Student: The target is a DUF3846 domain-containing protein from Lentisphaerota: MRGIKINPADRTITEVDVPNPNKSLQGLYDLIGCDLVQLVELDRGIILCCDEEGKLKPVTGAFTFFGNEELVIAGNAVILGGDASRFGKLHENIASFDMIVQWVAPEDVPEPKITLIPLAEERI

The starting binder is an antibody Fv, with its heavy (HC) and light (LC) chains each numbered sequentially: VH: EVKLEESGGGLVQPGGSMKLSCATSGFTFEFLNIDWVRQSPEKGLEWVAEIGSKYSDSATYYAESVKGRFTISRDDSKRRVYLQMNTLRAEDTGIYYCTGRIRFQYEVDYWGQGTLVTVSA VL: DVVMTQTPLSLPVSLGNQASISCRSSQSLVGLDGKNYPHWYLQKPGQSPKLLIYKSSKRASGVPDRFSGSGSGTDFTLKISRVEAEDLGVYFCSQRLYLPNTFGSGTKLEIK

Predicted structure:
Amino acid sequence: MRGIKINPADRTITEVDVPNPNKSLQGLYDLIGCDLVQLVELDRGIILCCDEEGKLKPVTGAFTFFGNEELVIAGNAVILGGDASRFGKLHENIASFDMIVQWVAPEDVPEPKITLIPLAEERI
Amino acid sequence: EVKLEESGGGLVQPGGSMKLSCATSGFTFEFLNIDWVRQSPEKGLEWVAEIGSKYSDSATYYAESVKGRFTISRDDSKRRVYLQMNTLRAEDTGIYYCTGRIRFQYEVDYWGQGTLVTVSA
Amino acid sequence: DVVMTQTPLSLPVSLGNQASISCRSSQSLVGLDGKNYPHWYLQKPGQSPKLLIYKSSKRASGVPDRFSGSGSGTDFTLKISRVEAEDLGVYFCSQRLYLPNTFGSGTKLEIK
Repeated sequence: MRGIKINPADRTITEVDVPNPNKSLQGLYDLIGCDLVQLVELDRGIILCCDEEGKLKPVTGAFTFFGNEELVIAGNAVILGGDASRFGKLHENIASFDMIVQWVAPEDVPEPKITLIPLAEERI
Repeated sequence: EVKLEESGGGLVQPGGSMKLSCATSGFTFEFLNIDWVRQSPEKGLEWVAEIGSKYSDSATYYAESVKGRFTISRDDSKRRVYLQMNTLRAEDTGIYYCTGRIRFQYEVDYWGQGTLVTVSA
Repeated sequence: DVVMTQTPLSLPVSLGNQASISCRSSQSLVGLDGKNYPHWYLQKPGQSPKLLIYKSSKRASGVPDRFSGSGSGTDFTLKISRVEAEDLGVYFCSQRLYLPNTFGSGTKLEIK
């Protein structure tokens, strides 16, 4: 299945083939370099696949879209088409991402948010 | 700033045809997804059709009520989107807006002022 | 199709009072990122709709802070803390997470 890989360490954006992503996540694991994939719908029909733990690991590169500080991705990512239920055809070409991807230095990546459950709730 | 202006509305007989135009201005036409949305007293706001940006393969989508009768298209050199409406019915009567969105942006969308289409014998 | 059900359809309110409008979707509007994706529009008399609130609770540019949105899943609320004359018109909730894009039937805000 056609995808677009974003590699912030190398600052490259390339077309890739993702083997059977509706059958197995292994192709995504290999391309991203992770064992737990987070899915983000950037817009209808545009699914960003990234390392769910990317900010918990040493950050070698990061990126965002249109300077969107609310969505900073640490590490490699792969973009596929489809919807929340299954991957499908990606209509976007690579040129659209060249114009909107902004590279983020590792030191500028926001710290991961940790939600603490109050001890009283756990003991009640 | 992006501006959208509709034109081509008017009075048409049932079974007739009409072509609406949406003129755009600004720097971002090639990134715009353009939708047609119509409004009537009976149905309120109703999505009609969408055409993806040049960078989204200009993919087209239609509401079931207009599929096979309406055709959305874009001319990137003229910065225009068109809605060809064939086999018009009384229920197609309404104000037709073109609307524009840039991919990945939710905080802004653009609406024209609308053009009135009246389908009446 | 995702049905957007608004209540009330007509909301008479005195100037300076609070107004509250409800919108319920027939499907969850939670995206893959866990955020909610309903939007709210205001159509003033003789004008096209204008974006008021996006992604459940975020105000569009230039929207006063007396407008607030809340809710999750399938149930969403728009509140106006102190209604002003310029707030009169028809309010629509909408979604475009799923095709076809759909709108609520509208809530007409009127002076009591």

Where do they meet?

Tutor: HC F104 lies against the target's hydrophobic L42, I46, F97 and I100, while HC F31 and Y55 meet the helix carrying A95, S96 and M99. HC E50 forms a salt bridge with target R44, and LC L32 rests on target V40, E41, I47 and A84. All structures and outcomes here are computed, with predictions scored at the interface rather than measured.

Student: What happens with HC D57G and HC F104L?

Tutor: The pair is predicted to be neutral, so the starting design stays. Glycine gives up the salt bridge to target K89 and the contact with H91. Leucine keeps target L42 and I100 but loses I46 and F97. New contacts, including HC Y106 against target D43, may compensate.

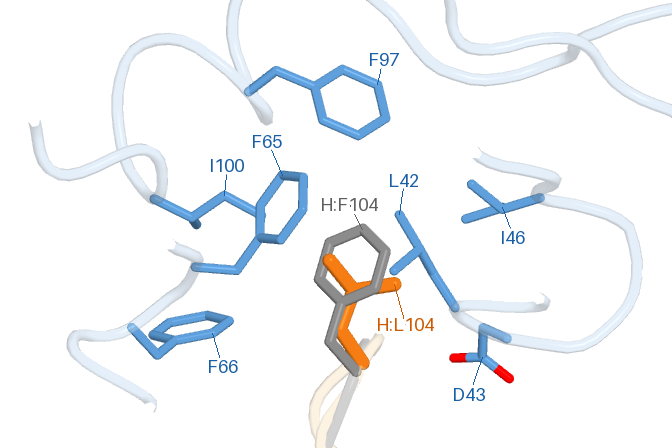
HC F104L near target L42, I46, F97 and I100, with the old side chain gray, the new one orange and target residues blue. Each close-up shows one of several predicted models, with close polar atoms joined by dashes; the description keeps to bonds found in a majority of the models.

Student: And HC E50K with HC Y106E?

Tutor: Computed binding goes down sharply, and no reliable complex emerges. HC E50 pairs with target R44, so lysine would replace attraction with repulsion. Glutamate at HC 106 could also bring negative charge near target D43. Either might be responsible.

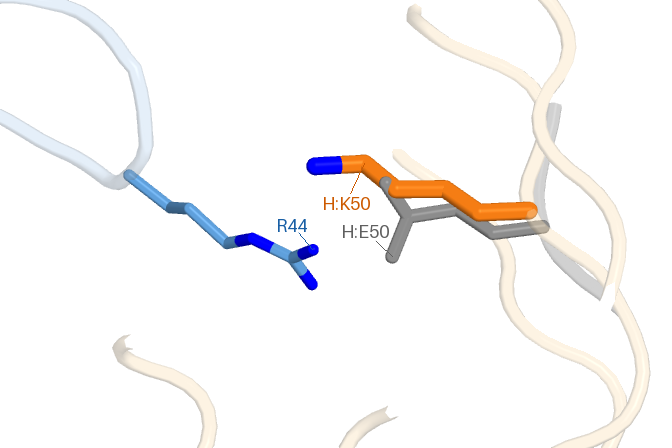
HC E50K beside target R44.

Student: What about HC S56A and HC R103I?

Tutor: This mutant comes out ahead in the prediction and becomes the best design so far. Alanine loses serine's hydrogen bond to target E92. Isoleucine trades arginine's contacts with target E92 and S96 for F66 and I100, while HC F31 gains target F66 and HC F104 gains F65. Extra hydrophobic burial plausibly outweighs the lost hydrogen bonds, though neither mutation is tested alone.

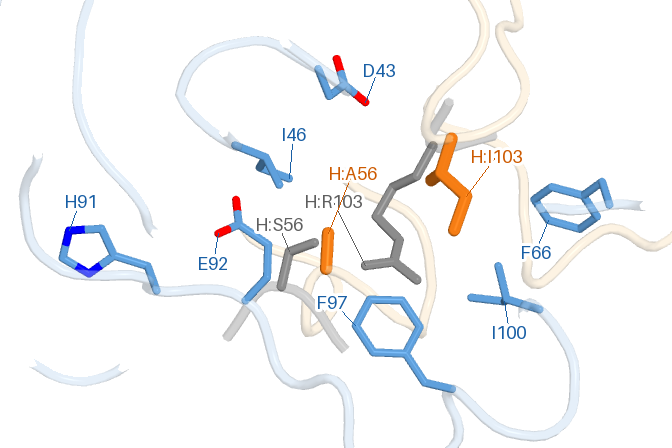
HC R103I and S56A with target F66, E92 and I100.

Student: Building on that, how do LC L32Y and LC L97M fare?

Tutor: They are far inferior by the score. LC L32 by now sits against target L39, I47 and residues 84 to 87. Tyrosine keeps these, adds D83 and hydrogen-bonds to the backbone of R86 and F87. Methionine touches target A84, just as leucine does. The contacts leave this drop unexplained.

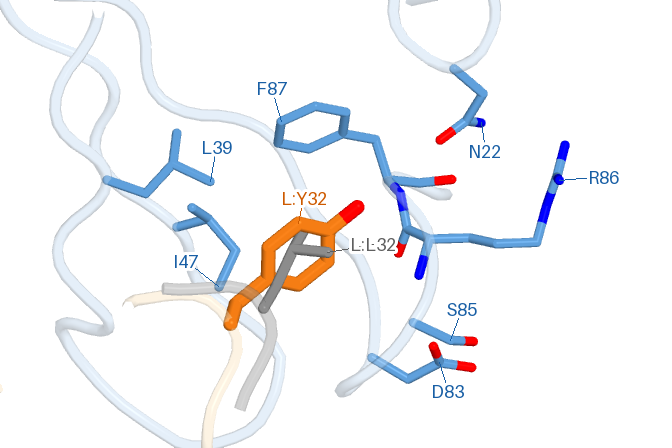
LC L32Y among target L39, I47, D83, R86 and F87.

Student: Suppose we make HC F104D and LC L32R?

Tutor: That is expected to be a weaker binder. Aspartate hydrogen-bonds to target N68 but abandons I46, F65, F97 and I100, probably because a small charged group suits that oily surface poorly. Arginine reaches the backbone of target D83 while losing residues 85 to 87.

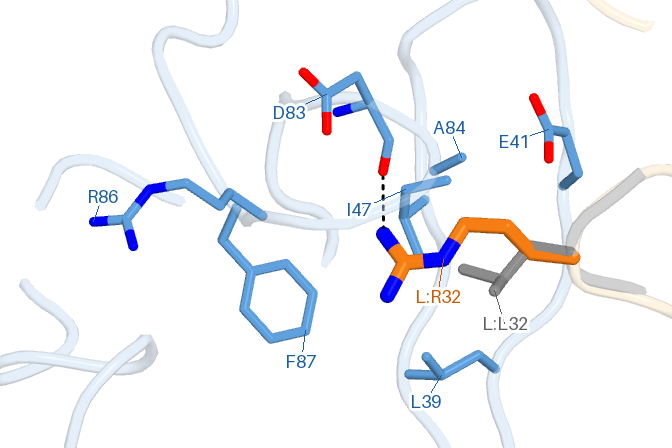
LC L32R near target E41, I47 and D83, with the old binder laid onto the new pose.

Student: How about HC Y55K with LC N101L?

Tutor: Computed binding goes down. Lysine retains tyrosine's contacts with target S96 and M99 and adds a backbone hydrogen bond to S96. LC 101 only grazes target R44 either way. HC I103 loses target I100, and the missing ring may matter, but the cause is uncertain.

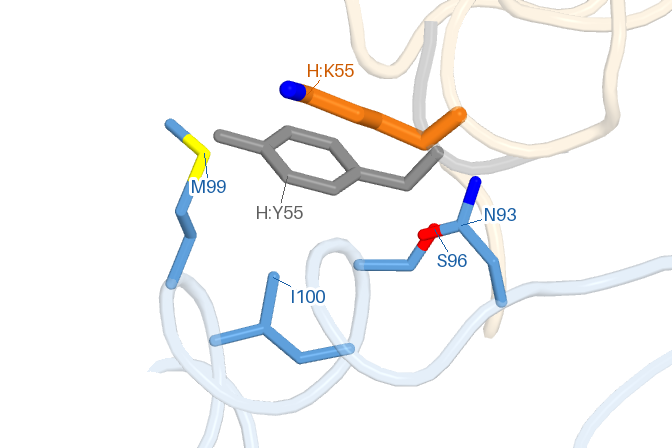
HC Y55K beside target S96, M99 and I100.

Student: And HC Y55F on its own?

Tutor: It is predicted to be beneficial and joins HC S56A and R103I in the best design so far. Where tyrosine touches target S96 and M99, phenylalanine contacts I46, E92, S96, F97 and I100, with a backbone hydrogen bond to S96. Removing the hydroxyl likely lets the ring settle among hydrophobic side chains.

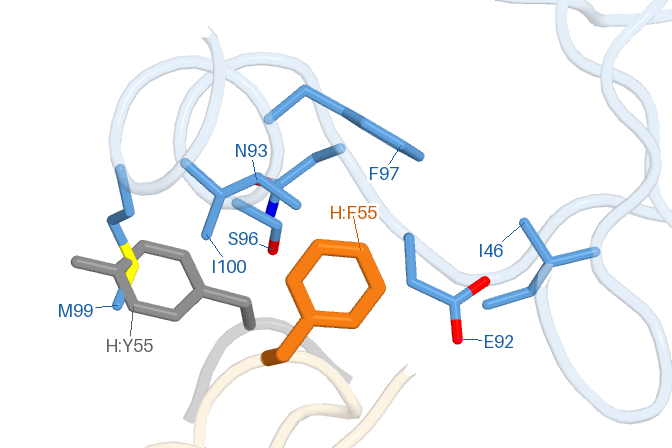
HC Y55F with target I46, E92, S96, F97 and I100.

Student: What if that position then changes again, with HC F55Q?

Tutor: The mutant comes out behind in the prediction. Of phenylalanine's five target partners, glutamine keeps only S96. As a lone mutation, it offers good evidence that a nonpolar ring suits this spot better than a flexible amide.

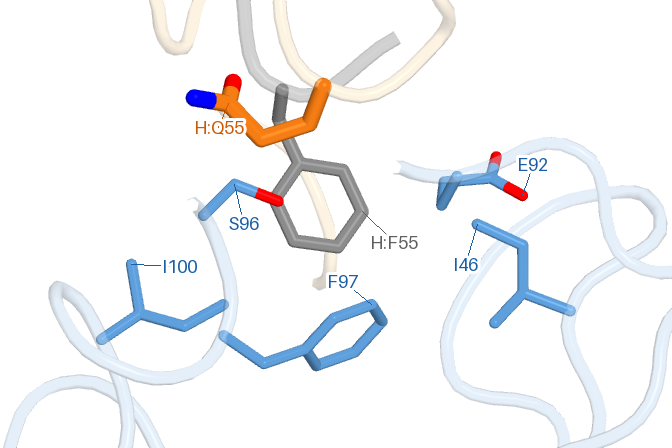
HC F55Q near target I46, S96, F97 and I100.

Student: What do HC E50Q, HC Y106K and LC D33F do together?

Tutor: They are predicted to be strongly deleterious. The binder shifts, and glutamine reduces the salt bridge with target R44 to a hydrogen bond. Lysine gains a salt bridge to target E70. Phenylalanine spreads over target I47, D83 and A84 but loses aspartate's hydrogen bond to the E41 backbone. HC F55 and F104 also lose backbone hydrogen bonds, so the new contacts may come at the expense of established ones.

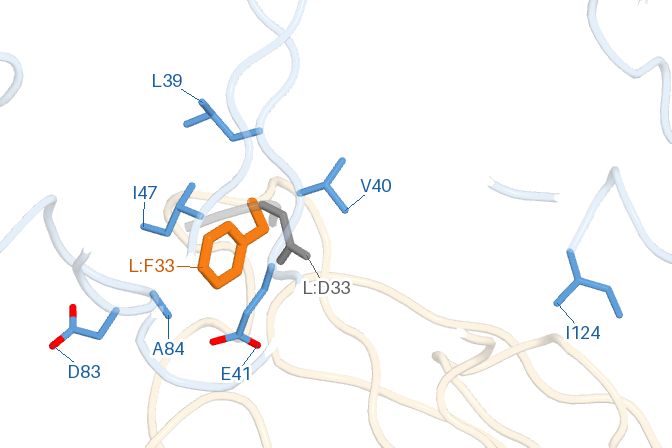
LC D33F among target L39, E41, I47, D83 and A84.

Student: And HC I103E, LC G31Y and LC D33R?

Tutor: Computed binding falls steeply, leaving no trustworthy arrangement to inspect. Glutamate would put a charge where isoleucine meets target F66, tyrosine adds bulk where glycine skims target E41 and A84, and arginine replaces the aspartate bonded to the E41 backbone. Any of these could contribute.

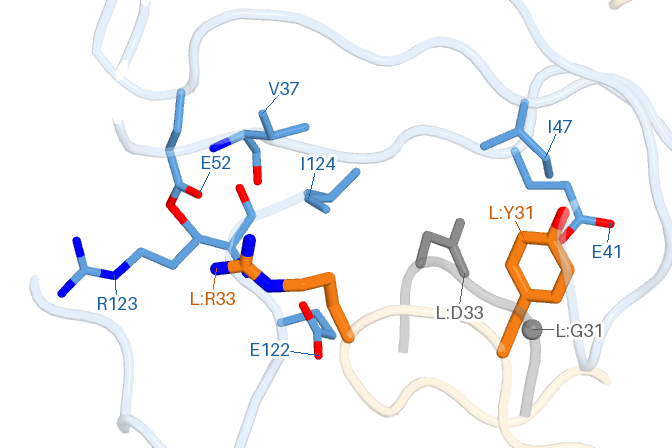
LC D33R and G31Y near target E41 and I47, with the mutant laid onto the earlier design's pose.

Student: What about HC F104K, LC G31I and LC D33A?

Tutor: This is expected to be a much weaker binder, and its placement is too uncertain to assign contacts. Lysine would bring charge into the patch around target L42, F65 and I100. Alanine cannot make aspartate's side-chain hydrogen bond, and isoleucine may restrict the loop more than glycine does.

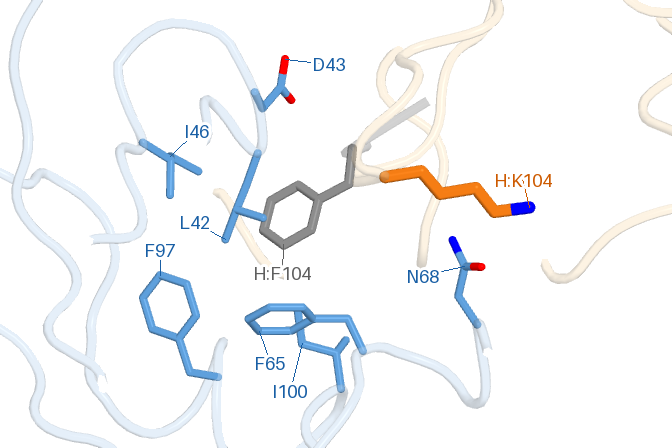
HC F104K near target L42, I46, F65, F97 and I100.

Student: How does the combination of LC L32F, D33E and L97I do?

Tutor: It comes out far behind in the prediction. Phenylalanine gains target L39, E41 and D83 but loses residues 85 to 87 and the backbone hydrogen bond with A84. Glutamate largely preserves aspartate's contacts, while LC I97 and Y98 both leave target A84. Even conservative substitutions seem able to unsettle this edge.

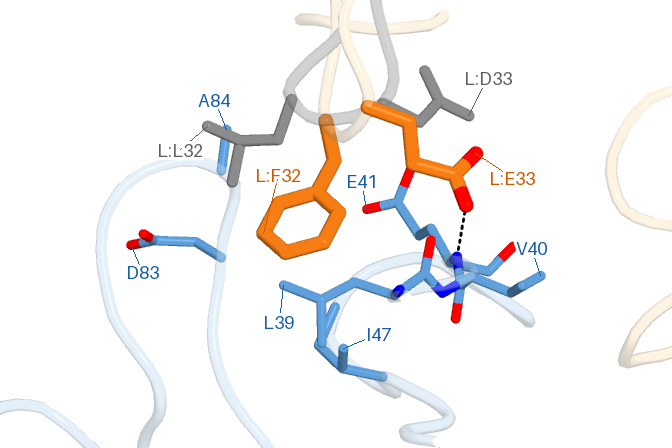
LC L32F and D33E with target L39, V40, E41 and A84, with the old binder laid onto the new pose.

Student: And HC F31Y, HC I103F and LC V30M?

Tutor: That mutant is inferior by the score. Tyrosine loses target I100, and methionine, like valine, hardly reaches target A84. HC F103 adds target L42, D43, I46 and I100, but its neighbor HC F104 loses D43 and I46. The adjacent rings may be competing for one surface.

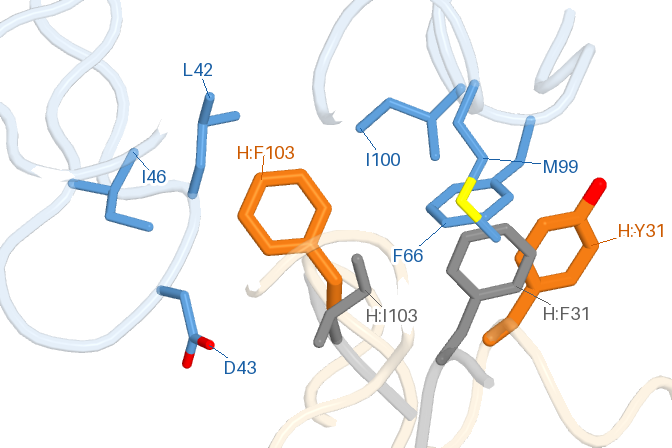
HC I103F and F31Y with target L42, I46, F66, M99 and I100.

Student: What happens with LC L32F and LC Y98S?

Tutor: Computed binding goes down. Phenylalanine keeps leucine's neighbors this time, but its backbone bonds to target E41 instead of A84. Serine gives up tyrosine's contact with target A84, and LC L97 loses it too. Looser packing around that alanine is one possible cause.

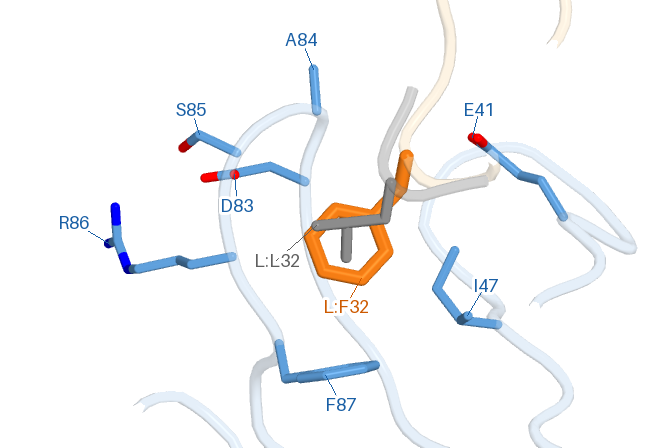
LC L32F near target E41, I47, A84 and F87.

Student: What about HC F55D, HC F104L and LC Y37R?

Tutor: They are predicted to be deleterious. In a shifted complex, aspartate hydrogen-bonds to target N93 and S96 but loses I46, F97 and I100. Leucine covers less than phenylalanine, and HC F31 and I103 leave target F66. Arginine adds a bond to the target's E41 backbone, yet the polar gains apparently fail to repay the lost packing.

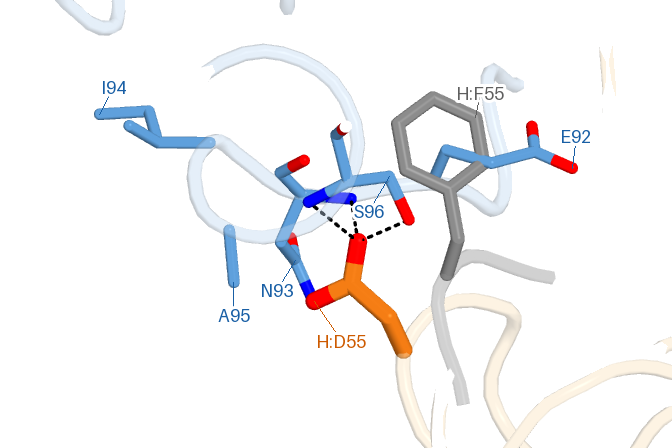
HC F55D beside target N93, A95 and S96, with the old binder laid onto the new pose.

Student: And HC N33Y, LC L32S and LC K35N?

Tutor: This mutant is superior by the score, so all three mutations are kept. Tyrosine hydrogen-bonds to target E92, whereas asparagine only brushes D43. Serine leaves target residues 84 to 87, keeps I47 and hydrogen-bonds to E41. LC 35 has no lasting contact before or after. The binder repositions, with HC F55 leaving target I46 for N93 and A95. The new hydrogen bonds may favor this arrangement, but the credit cannot be divided.

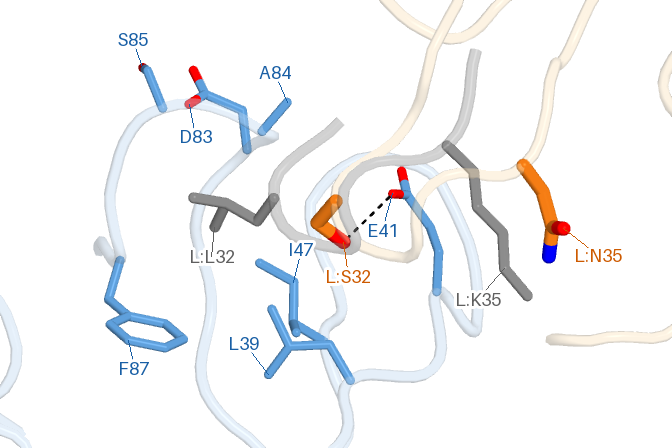
LC L32S and K35N with target L39, E41, I47 and A84.

Student: Which design is best overall?

Tutor: That one, which is expected to be a much stronger binder than the start. It carries HC N33Y, Y55F, S56A and R103I, plus LC L32S and K35N: VH: EVKLEESGGGLVQPGGSMKLSCATSGFTFEFLYIDWVRQSPEKGLEWVAEIGSKFADSATYYAESVKGRFTISRDDSKRRVYLQMNTLRAEDTGIYYCTGRIIFQYEVDYWGQGTLVTVSA VL: DVVMTQTPLSLPVSLGNQASISCRSSQSLVGSDGNNYPHWYLQKPGQSPKLLIYKSSKRASGVPDRFSGSGSGTDFTLKISRVEAEDLGVYFCSQRLYLPNTFGSGTKLEIK

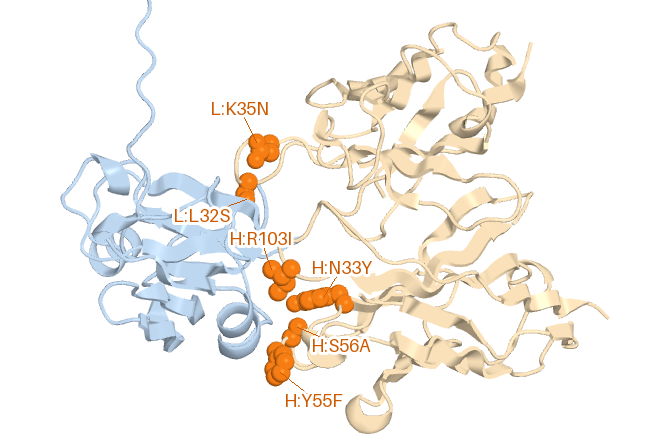
The final complex, with the target pale blue, the binder pale orange and side chains that differ from the start as orange spheres.

Student: So what does this target want from a binder?

Tutor: The predictions favor a hydrophobic center. In the final model, HC I103 covers target L42, I46 and I100, while HC F104 covers L42, F65 and L71. Leucine at HC 104 is tolerated in one combination. At HC 55, against the target helix, phenylalanine is preferred over tyrosine and glutamine, the only comparisons that isolate a mutation.

Around that center, they favor matched polar partners: HC E50 for target R44, HC R101 and LC R96 for target D43, HC Y33 for target E92, and LC S32 and D33 for target E41.

They argue against charges at HC 55, 103 or 104, a second ring at HC 103, larger residues at LC 32, and replacing HC E50 or LC D33. Those warnings come from combined mutations, so each is tentative.